The starting design was a 116-residue nanobody set against a largely helical surface of the bacteriocin-protection protein from Phenylobacterium sp. Every structure described here was modeled, and every effect on binding is a prediction drawn from those models, not a measurement.

Target sequence: MPRDELPLLTFADADSLRRWLEEQGETSPGAWLRFAKEGAPEPTVSKSDAIDCALAYGWVDGQLGGLDAHYFKTRFSPRRPKSAWSQINCQKVEQLEQAGRLHPRGRAQVDQAKADGRWAAAYAGQSKAAPDADLEAALDAEPAARALFDALDSANRYAILYRAHQARTPEKRAAKIAELVDMLSRGDTIHPRRAKRSS

Starting design: QVQLQESGGGLVQPGGSLRLSCAASGDISSFEELGWYRQSPGKQRELVATIFFPGITFHVYSVKGRFTISRENAKNAWYLQMNSLKPEDTGVYYCHAIDFDLKKSWGQGTQVTVSS

This is the structural model for those sequences.
């Protein structure tokens, strides 16, 4: 698939990534960005800073991939014209705008999403942030966890999805998913649920 | 053990505003999630809003657009700005923090009363 043929790029810092996005961001179909784990011999831009740069230029992060003990990769690509917006990314872009860091290309993507309703839908649909395939598989493997997850209120659902999303490396993501699914299997939730047991 | 202390509660008329503050005895960067809960009369404690590091927020539907959670890392504090208050917002408000091991800390609560 074309995504498997995308270049693997490394940037030492946010400024070098920003310059690449400025020069190549309107013509490139995407790239894998390599990121250093804790203790790696050669530093890279952080995934967090890379996400900010990408959003500022109308790009978005995607698939997380392993490389070795010291590095991992994440796919970045231009946002497609009708792709959905997550509330997380809407809030990040608002923060970038307040900081004066939103490039005209990023603003154009925001303006289009506001004009066609995708922006409002992102905020209205907080509970509809979708689980990735690995979280879905882990839930499906544990019937008690699956059942509880499907019955969660929006706050608890969001708290689980956010934590899985924020894991920075494939190993931390797998461990976090296992922890969350185990918690759900025990009947526990991150926030107290309104529904208590009835006699 | 980090201790949390709320302030800013009180009596206010419908349509009014209040700002709640939570002060932590330690570094709030140690928490993955900071929040506000409330307990209305006759009901169980419920989440109102949370803020994650570095600043992503969640607000429950009933307060969205009226309440805003924020944080000040330098002061080890976070806040709930409550605008357009309604009688159904009456309750005891608790600040809350969850660390990266899902361990939870709670404040003592502050009363918010919205009545004419």
């Amino acid at each position: 698939m074309p995504r498997d043929e995308l270049p693997l790029l490394t940037f030492a810092d946010a400024d070098s990534l920003r310059r690449w996005l400025e020069e190549q961001g309107e013509t490139s179909p995407g790239a894998w960005l390599r990121f250093a784990k804790e203790g790696a011999p050669e530093p890279t831009v952080s995934k967090s800073d890379a996400i900010d740069c990408a959003l500022a230029y109308g790009w978005v992060d995607g698939q997380l991939g392993g490389l070795d003990a010291h590095y991992f990769k994440t796919r970045f690509s231009p946002r497609r014209p009708k792709s959905a917006w997550s509330q997380i990314n809407c809030q990040k872009v608002e923060q970038l705008e307040q900081a004066g860091r939103l490039h005209p290309r990023g603003r154009a993507q925001v303006d289009q999403a506001k004009a066609d309703g995708r922006w409002a839908a992102a905020y209205a649909g907080q509970s509809k942030a979708a689980p990735d395939a690995d979280l879905e598989a882990a839930l499906d493997a544990e019937p008690a966890a699956r059942a509880l997850f499907d019955a969660l209120d929006s706050a608890n659902r969001y708290a689980i999805l956010y934590r899985a999303h924020q894991a920075r490396t494939p190993e931390k993501r797998a461990a976090k998913i296992a922890e969350l699914v185990d918690m759900l299997s025990r009947g526990d939730t991150i926030h107290p649920r309104r529904a208590k047991r009835s006699s | 053990q980090v201790q949390l202390q709320e302030s800013g509660g009180g009596l206010v008329q419908p349509g009014g505003s209040l700002r709640l503050s939570c002060a932590a005895s330690g570094d709030i960067s140690s928490f993955e999630e900071l929040g506000w809960y409330r307990q209305s009369p006759g009901k169980q404690r419920e989440l109102v809003a949370t803020i994650f590091f570095p600043g992503i927020t969640f607000h429950v539907y009933s307060v969205k657009g009226r309440f805003t959670i924020s944080r000040e890392n330098a002061k080890n504090a976070w806040y709930l700005q409550m605008n357009s208050l309604k009688p159904e917002d009456t309750g005891v408000y608790y600040c809350h923090a969850i660390d990266f091991d899902l361990k939870k800390s709670w404040g003592q609560g502050t009363q918010v009363t919205v009545s004419s």

Residues are numbered sequentially along each chain, without an antibody numbering scheme. The binder's CDR2 laid Phe52, Ile56 and Phe58 on a patch around target Tyr158 and Tyr162. In CDR1, Glu32 and Glu33 formed salt bridges with target Arg163, which Leu102 of CDR3 also touched. Framework residues Tyr37 and Leu47 rested on target His191.

The first mutant carried Glu32Arg in CDR1. In its presence, predicted binding appeared greatly diminished. The glutamate had paired with target Arg163, whereas the mutant could not be placed reliably on the target. Setting one positive charge beside another probably turned attraction into repulsion, and the edit was dropped.

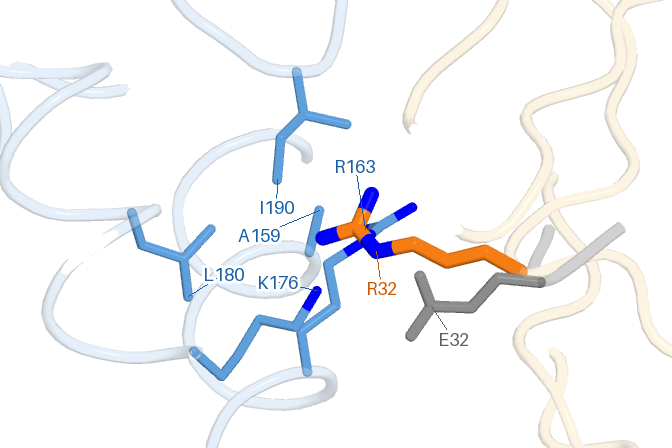
Glu32Arg is overlaid on the earlier pose near target Arg163 and Lys176, with the old side chain gray, the new one orange and target residues blue. Here and below, any dashes link polar atoms that lie close in one sampled model; a bond that most other predictions lack is treated as absent in the text.

With Ile56Val and Thr57Ser in CDR2 and Leu102Pro in CDR3, the next mutant was predicted to be an inferior binder. Val56 still reached target Tyr162 but not Gln91 or Lys92, and Ser57 held target Gln91 only through its backbone. Pro102 gave up the leucine's packing against target Arg163 and Glu179. The smaller side chains seemed to leave the surface less well covered, and the starting design was kept.

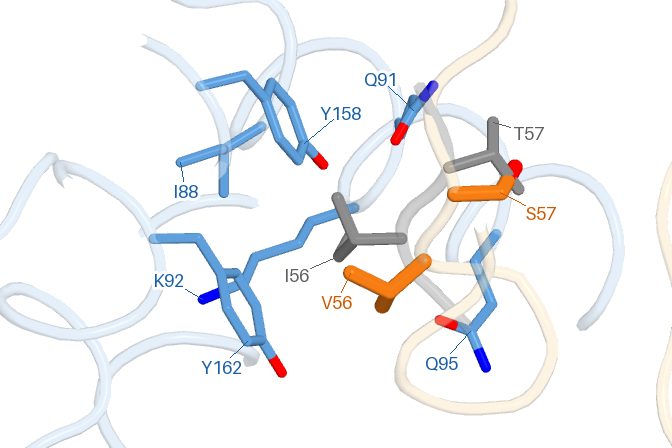
Ile56Val and Thr57Ser are shown with target Gln91, Lys92 and Tyr162.

After Phe53Tyr, Pro54Asp and Phe58Tyr, all in CDR2, the binder was expected to bind more tightly. Pro54 had only grazed target Tyr162, but Asp54 hydrogen-bonded to it and to Gln166. Tyr58 kept a ring against target Ala155 and Tyr158 while adding hydrogen bonds to Ser154 and the Ala155 backbone. Position 53 lost its backbone hydrogen bond to target Tyr162. Adding polar partners while preserving aromatic packing plausibly explained the gain, although no edit was tested alone. All three were carried forward.

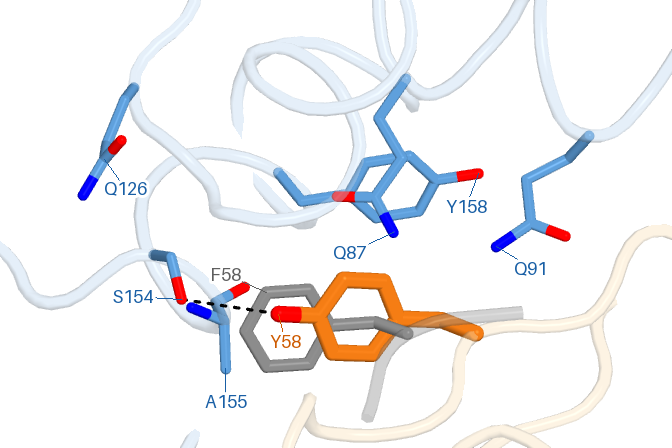
Phe58Tyr is shown among target Gln87, Ser154, Ala155 and Tyr158.

In the presence of Ile56Tyr in CDR2 and Phe100His and Asp101Ser in CDR3, modeled binding appeared enhanced over the best design so far. Tyr56 left target Gln91 and Tyr162, stayed against Lys92 and Gln95, and reached Asp52 with a hydrogen bond that an isoleucine side chain cannot make. Neighboring binder Thr57 gained hydrogen bonds to target Gln95, while binder Tyr58 lost its hold on target Gln87 and its bond to the Ala155 backbone. Neither new CDR3 residue made a lasting contact, so the structure pointed to Tyr56 without isolating its effect. The three edits were retained together.

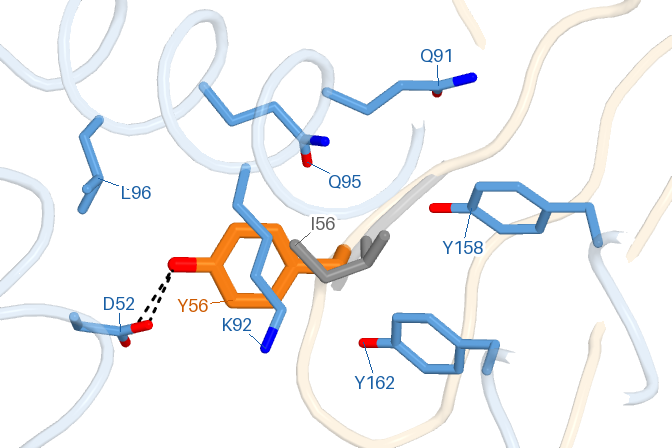
Ile56Tyr is shown with target Asp52, Lys92, Gln95 and Tyr162.

With Asp54Asn, Tyr58Phe and Leu102Val installed, the nanobody was predicted to be a far inferior binder. Asn54 hydrogen-bonded to target Tyr158 instead of Tyr162 and Gln166, Phe58 slid off target Tyr158, and Val102 settled on target Ile190. The whole binder shifted, and its Tyr56 lost the hydrogen bond to target Asp52. Edits that each looked conservative had together rearranged the interface, and none was kept.

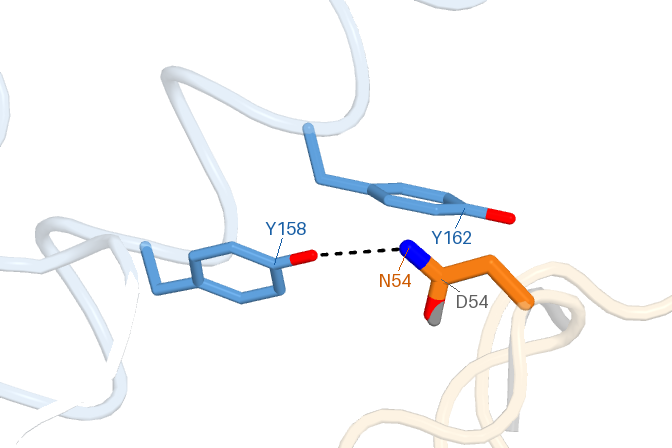
Asp54Asn is shown beside target Tyr158 and Tyr162, with the old binder overlaid on the new pose.

After the CDR2 edits Tyr56Lys, Tyr58Asn and His59Gln, the binder was expected to bind much more loosely. Lys56 lay on target Tyr162, away from the tyrosine's site at Asp52, Lys92 and Gln95. Asn58 still met target Ala155 and Tyr158, and position 59 remained peripheral. As the binder moved, its Thr57 lost the hydrogen bonds to target Gln95, and its framework Lys64 lost a salt bridge with target Glu94. The tyrosines may have helped seat the loop, and the mutant was discarded.

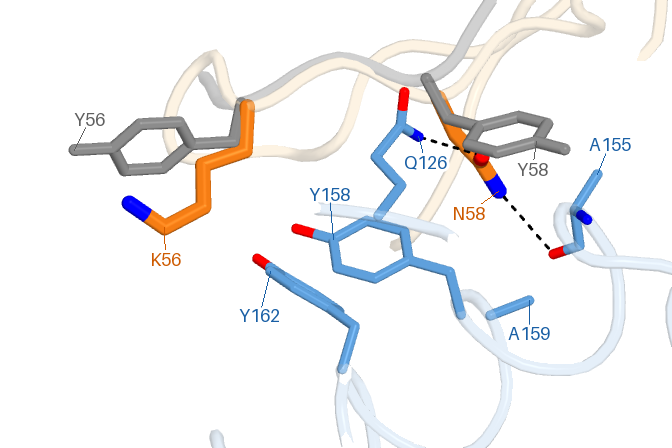
Tyr58Asn and Tyr56Lys are shown with target Ala155, Tyr158 and Tyr162, with the old binder overlaid on the new pose.

In the presence of Asp54Gly, Tyr56Ser and the CDR3 edit Ile98Asp, computed binding appeared sharply diminished. No dependable arrangement of the complex emerged. Glycine removed the side chain that had bonded to target Tyr162 and Gln166, serine was probably too short to reach target Asp52, and aspartate put a charge near target Ile190. Any of these could have contributed, and all were set aside.

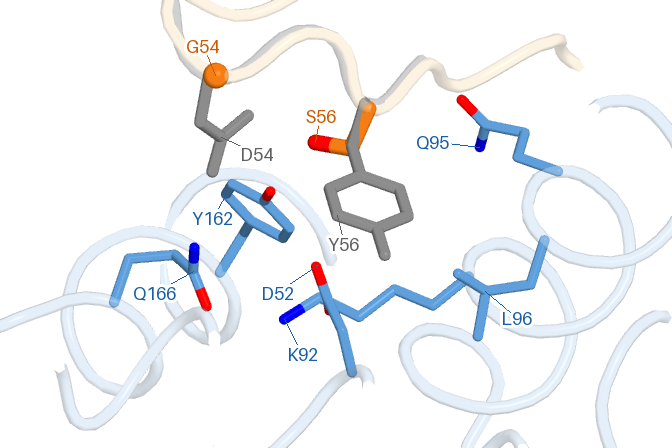
Tyr56Ser and Asp54Gly are overlaid on the earlier pose near target Asp52, Gln95, Tyr162 and Gln166.

With Glu32Phe alone installed, the nanobody was predicted to be a superior binder. The salt bridge from this CDR1 position to target Arg163 gave way to packing against both Tyr162 and Arg163, and binder Leu102 also closed onto that arginine. An aromatic ring can lie favorably against a tyrosine or an arginine. Because binder Glu33 still supplied a countercharge, added packing was probably worth more here than another acid. The edit joined the best design so far.

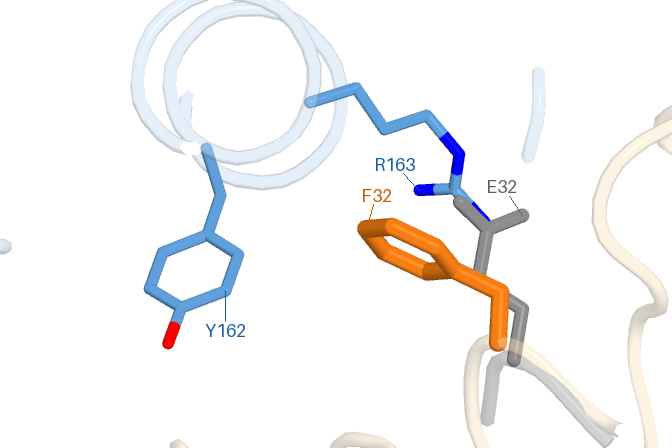
Glu32Phe is shown with target Tyr162 and Arg163.

After Ile98Asp on its own, the binder was expected to bind far more loosely. Ile98 had only brushed target Arg163, Ile190 and His191, yet the mutant had no trustworthy placement. Such light contacts did not explain the size of the loss. The isoleucine may have supported CDR3 or filled a sheltered space unsuited to a charge, and it stayed.

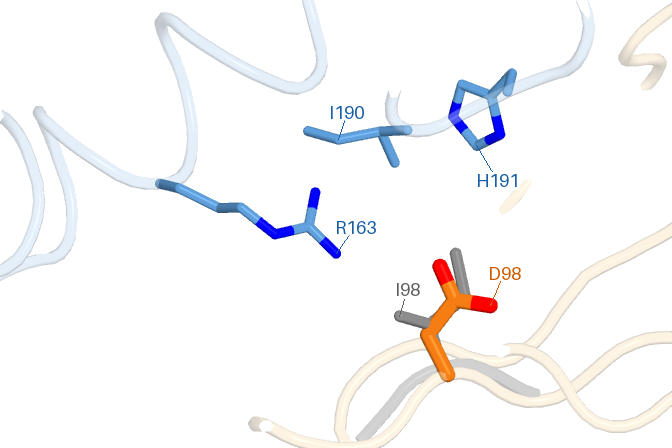
Ile98Asp is overlaid on the earlier pose beside target Arg163, Ile190 and His191.

In the presence of His59Gln, predicted binding appeared essentially unaffected. Histidine and glutamine alike merely skimmed target Gln91, as suited a position at the edge of the interface. This suggested that the earlier loss involving His59Gln had come mainly from the accompanying edits at positions 56 and 58. His59 was left in place.

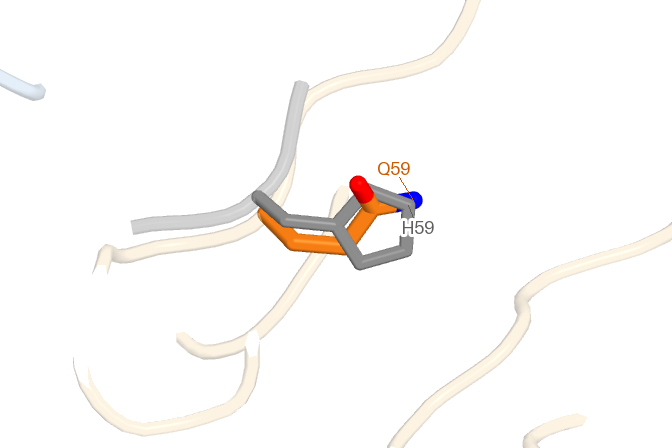
His59Gln is shown with no target residue near enough to be drawn.

With Ile98Tyr, His100Tyr and Leu102Asn installed in CDR3, the design was predicted to be a much poorer binder. In the best design so far, the His100 backbone hydrogen-bonded to target Lys176 and Leu102 leaned on target Arg163. The mutant's position was too uncertain for new contacts to be read. Crowding at 98 or the loss of a nonpolar side chain at 102 was possible, but the effects could not be separated. The edits were dropped.

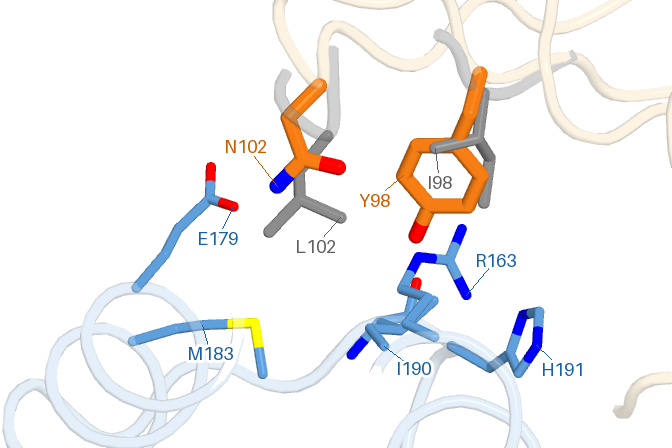
Leu102Asn and Ile98Tyr are overlaid on the earlier pose near target Arg163, Met183 and Ile190.

After Asp54Tyr, the binder was expected to hold the target far more loosely. The compact carboxylate had accepted hydrogen bonds from target Tyr162 and Gln166, and with tyrosine no convincing complex was found. A bulky neutral ring probably could not reproduce that geometry. This single edit showed that position 54 mattered in its own right, and aspartate was retained.

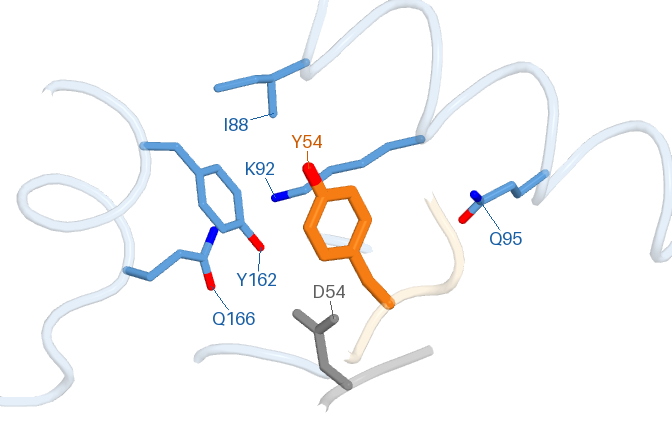
Asp54Tyr is shown with target Lys92, Gln95, Tyr162 and Gln166.

In the presence of Phe32Gln, Phe52Trp and Ile98Trp, one in each CDR, modeled binding appeared severely diminished. Phe32 and Phe52 had together covered target Tyr158, Tyr162 and Arg163, but the mutant found no well-defined seat. Glutamine removed a ring from this patch, while the tryptophans may have been too large for their spaces. None of the edits was adopted.

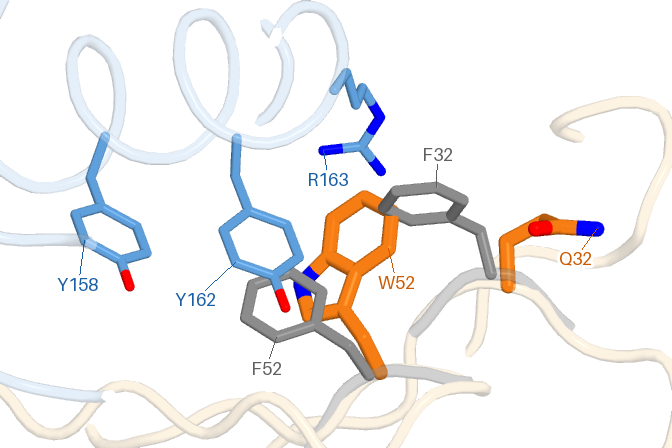
Phe52Trp and Phe32Gln are overlaid on the earlier pose beside target Tyr158, Tyr162 and Arg163.

With Phe32Glu, Tyr56Lys and His100Phe installed, the nanobody was predicted to be a markedly inferior binder. Glu32 recovered its salt bridge with target Arg163 at the expense of packing on Tyr162, and Phe100 lacked the backbone bond to target Lys176. Lys56 again lay on target Tyr162 instead of pairing with Asp52, and again binder Thr57 and Lys64 lost their bonds to target Gln95 and Glu94. The repetition suggested that Tyr56 helped position those residues. The mutant was not pursued.

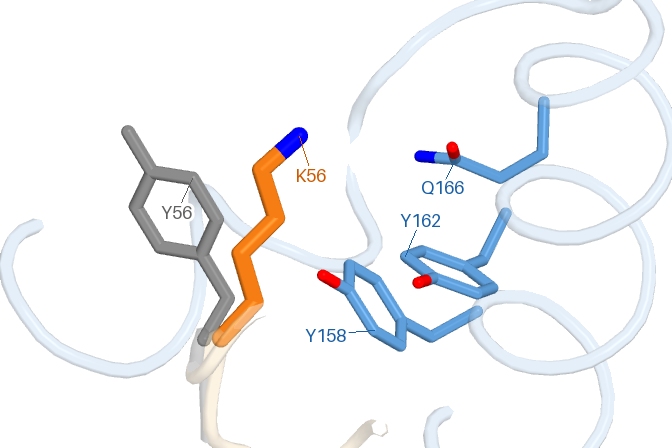
Tyr56Lys is shown near target Tyr158, Tyr162 and Gln166, with the old binder overlaid on the new pose.

After Tyr53Phe, Gly55Pro and Tyr58Leu in CDR2, much looser binding was expected. The Gly55 backbone had hydrogen-bonded to target Gln95, and Tyr58 had rested on target Ala155 and Tyr158. The mutant could not be positioned with confidence. Proline lacks an amide hydrogen and restricts the backbone, so it may have distorted the loop, although losing the ring at 58 could also have mattered. These edits were discarded.

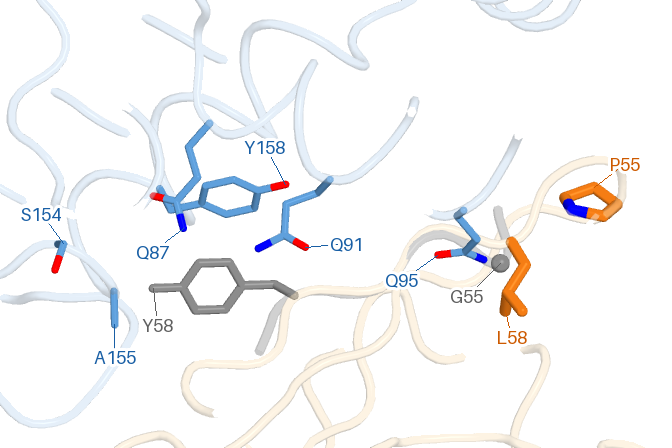
Tyr58Leu and Gly55Pro are overlaid on the earlier pose near target Gln95, Ala155 and Tyr158.

In the presence of Glu33Trp in CDR1, predicted binding appeared greatly diminished. The edit removed the remaining salt bridge to target Arg163 and left no credible binding arrangement. Unlike its neighbor at 32, this acid could not be traded for the ring that was tried, perhaps because the charge was needed or because tryptophan did not fit. Glu33 remained.

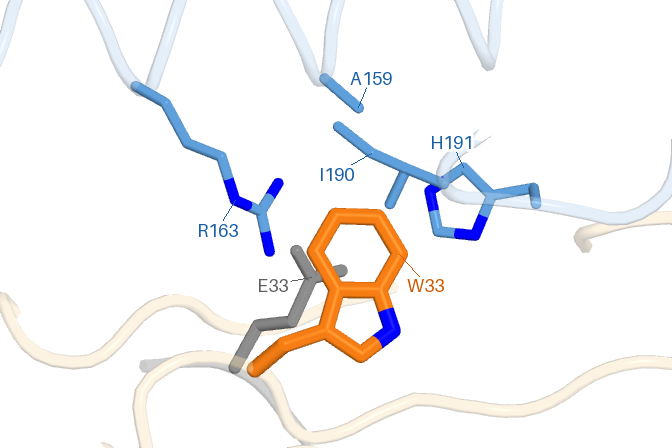
Glu33Trp is overlaid on the earlier pose beside target Arg163, Ile190 and His191.

With Asp54Ser, Tyr56Val and Tyr58Phe installed, the design was predicted to be a far weaker binder. Ser54 bonded to target Tyr162 but not Gln166, and Val56 withdrew from target Asp52, Lys92 and Gln95 onto Tyr162. Phe58 preserved the ring's packing. Binder Thr57 and Lys64 once more lost their bonds to target Gln95 and Glu94. New contacts elsewhere, including those of binder Phe32 and Tyr53 with target Gln166, apparently did not compensate, and the edits were rejected.

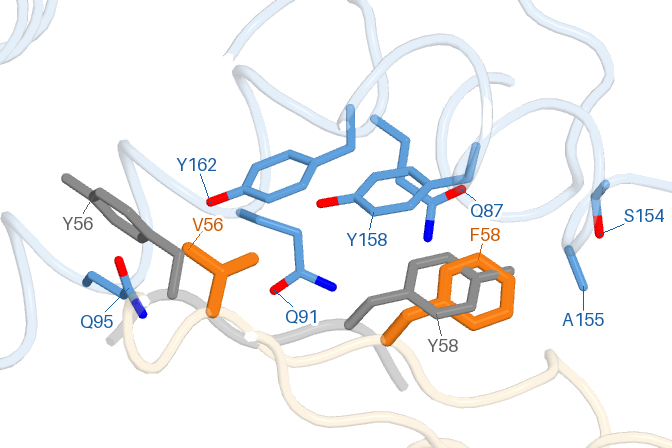
Tyr58Phe and Tyr56Val are shown with target Gln95, Ala155, Tyr158 and Tyr162.

The best design overall carried Glu32Phe, Phe53Tyr, Pro54Asp, Ile56Tyr, Phe58Tyr, Phe100His and Asp101Ser. It was predicted to bind far better than the starting design, and its interface was modeled with confidence.

Final design: QVQLQESGGGLVQPGGSLRLSCAASGDISSFFELGWYRQSPGKQRELVATIFYDGYTYHVYSVKGRFTISRENAKNAWYLQMNSLKPEDTGVYYCHAIDHSLKKSWGQGTQVTVSS

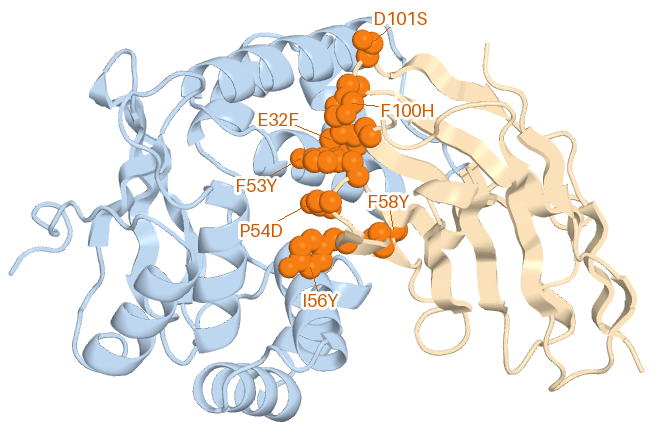
The final complex is shown with the target pale blue, the binder pale orange and the side chains that differ from the start as orange spheres.

Against this target, the predictions favored aromatic side chains over the helix bearing Ala155, Tyr158, Tyr162 and Arg163, supplied by binder Phe32, Phe52 and Tyr58, with Glu33 retained as the arginine's countercharge. In CDR2 they favored a short hydrogen-bond acceptor, Asp54, facing target Tyr162 and Gln166, and a long polar aromatic, Tyr56, reaching along target Lys92 and Gln95 to Asp52. The preferred design also kept Gly55 and Thr57 against target Gln95, medium-sized nonpolar residues at CDR3 positions 98 and 102, and the unedited framework contacts around target His191.

The predictions disfavored arginine at binder position 32, tryptophan at 33, tyrosine at 54 and aspartate at 98. On the less direct evidence of combined edits, they also disfavored small or positive residues at 56, proline at 55, loss of the tyrosine at 58, and larger rings at 52 or 98.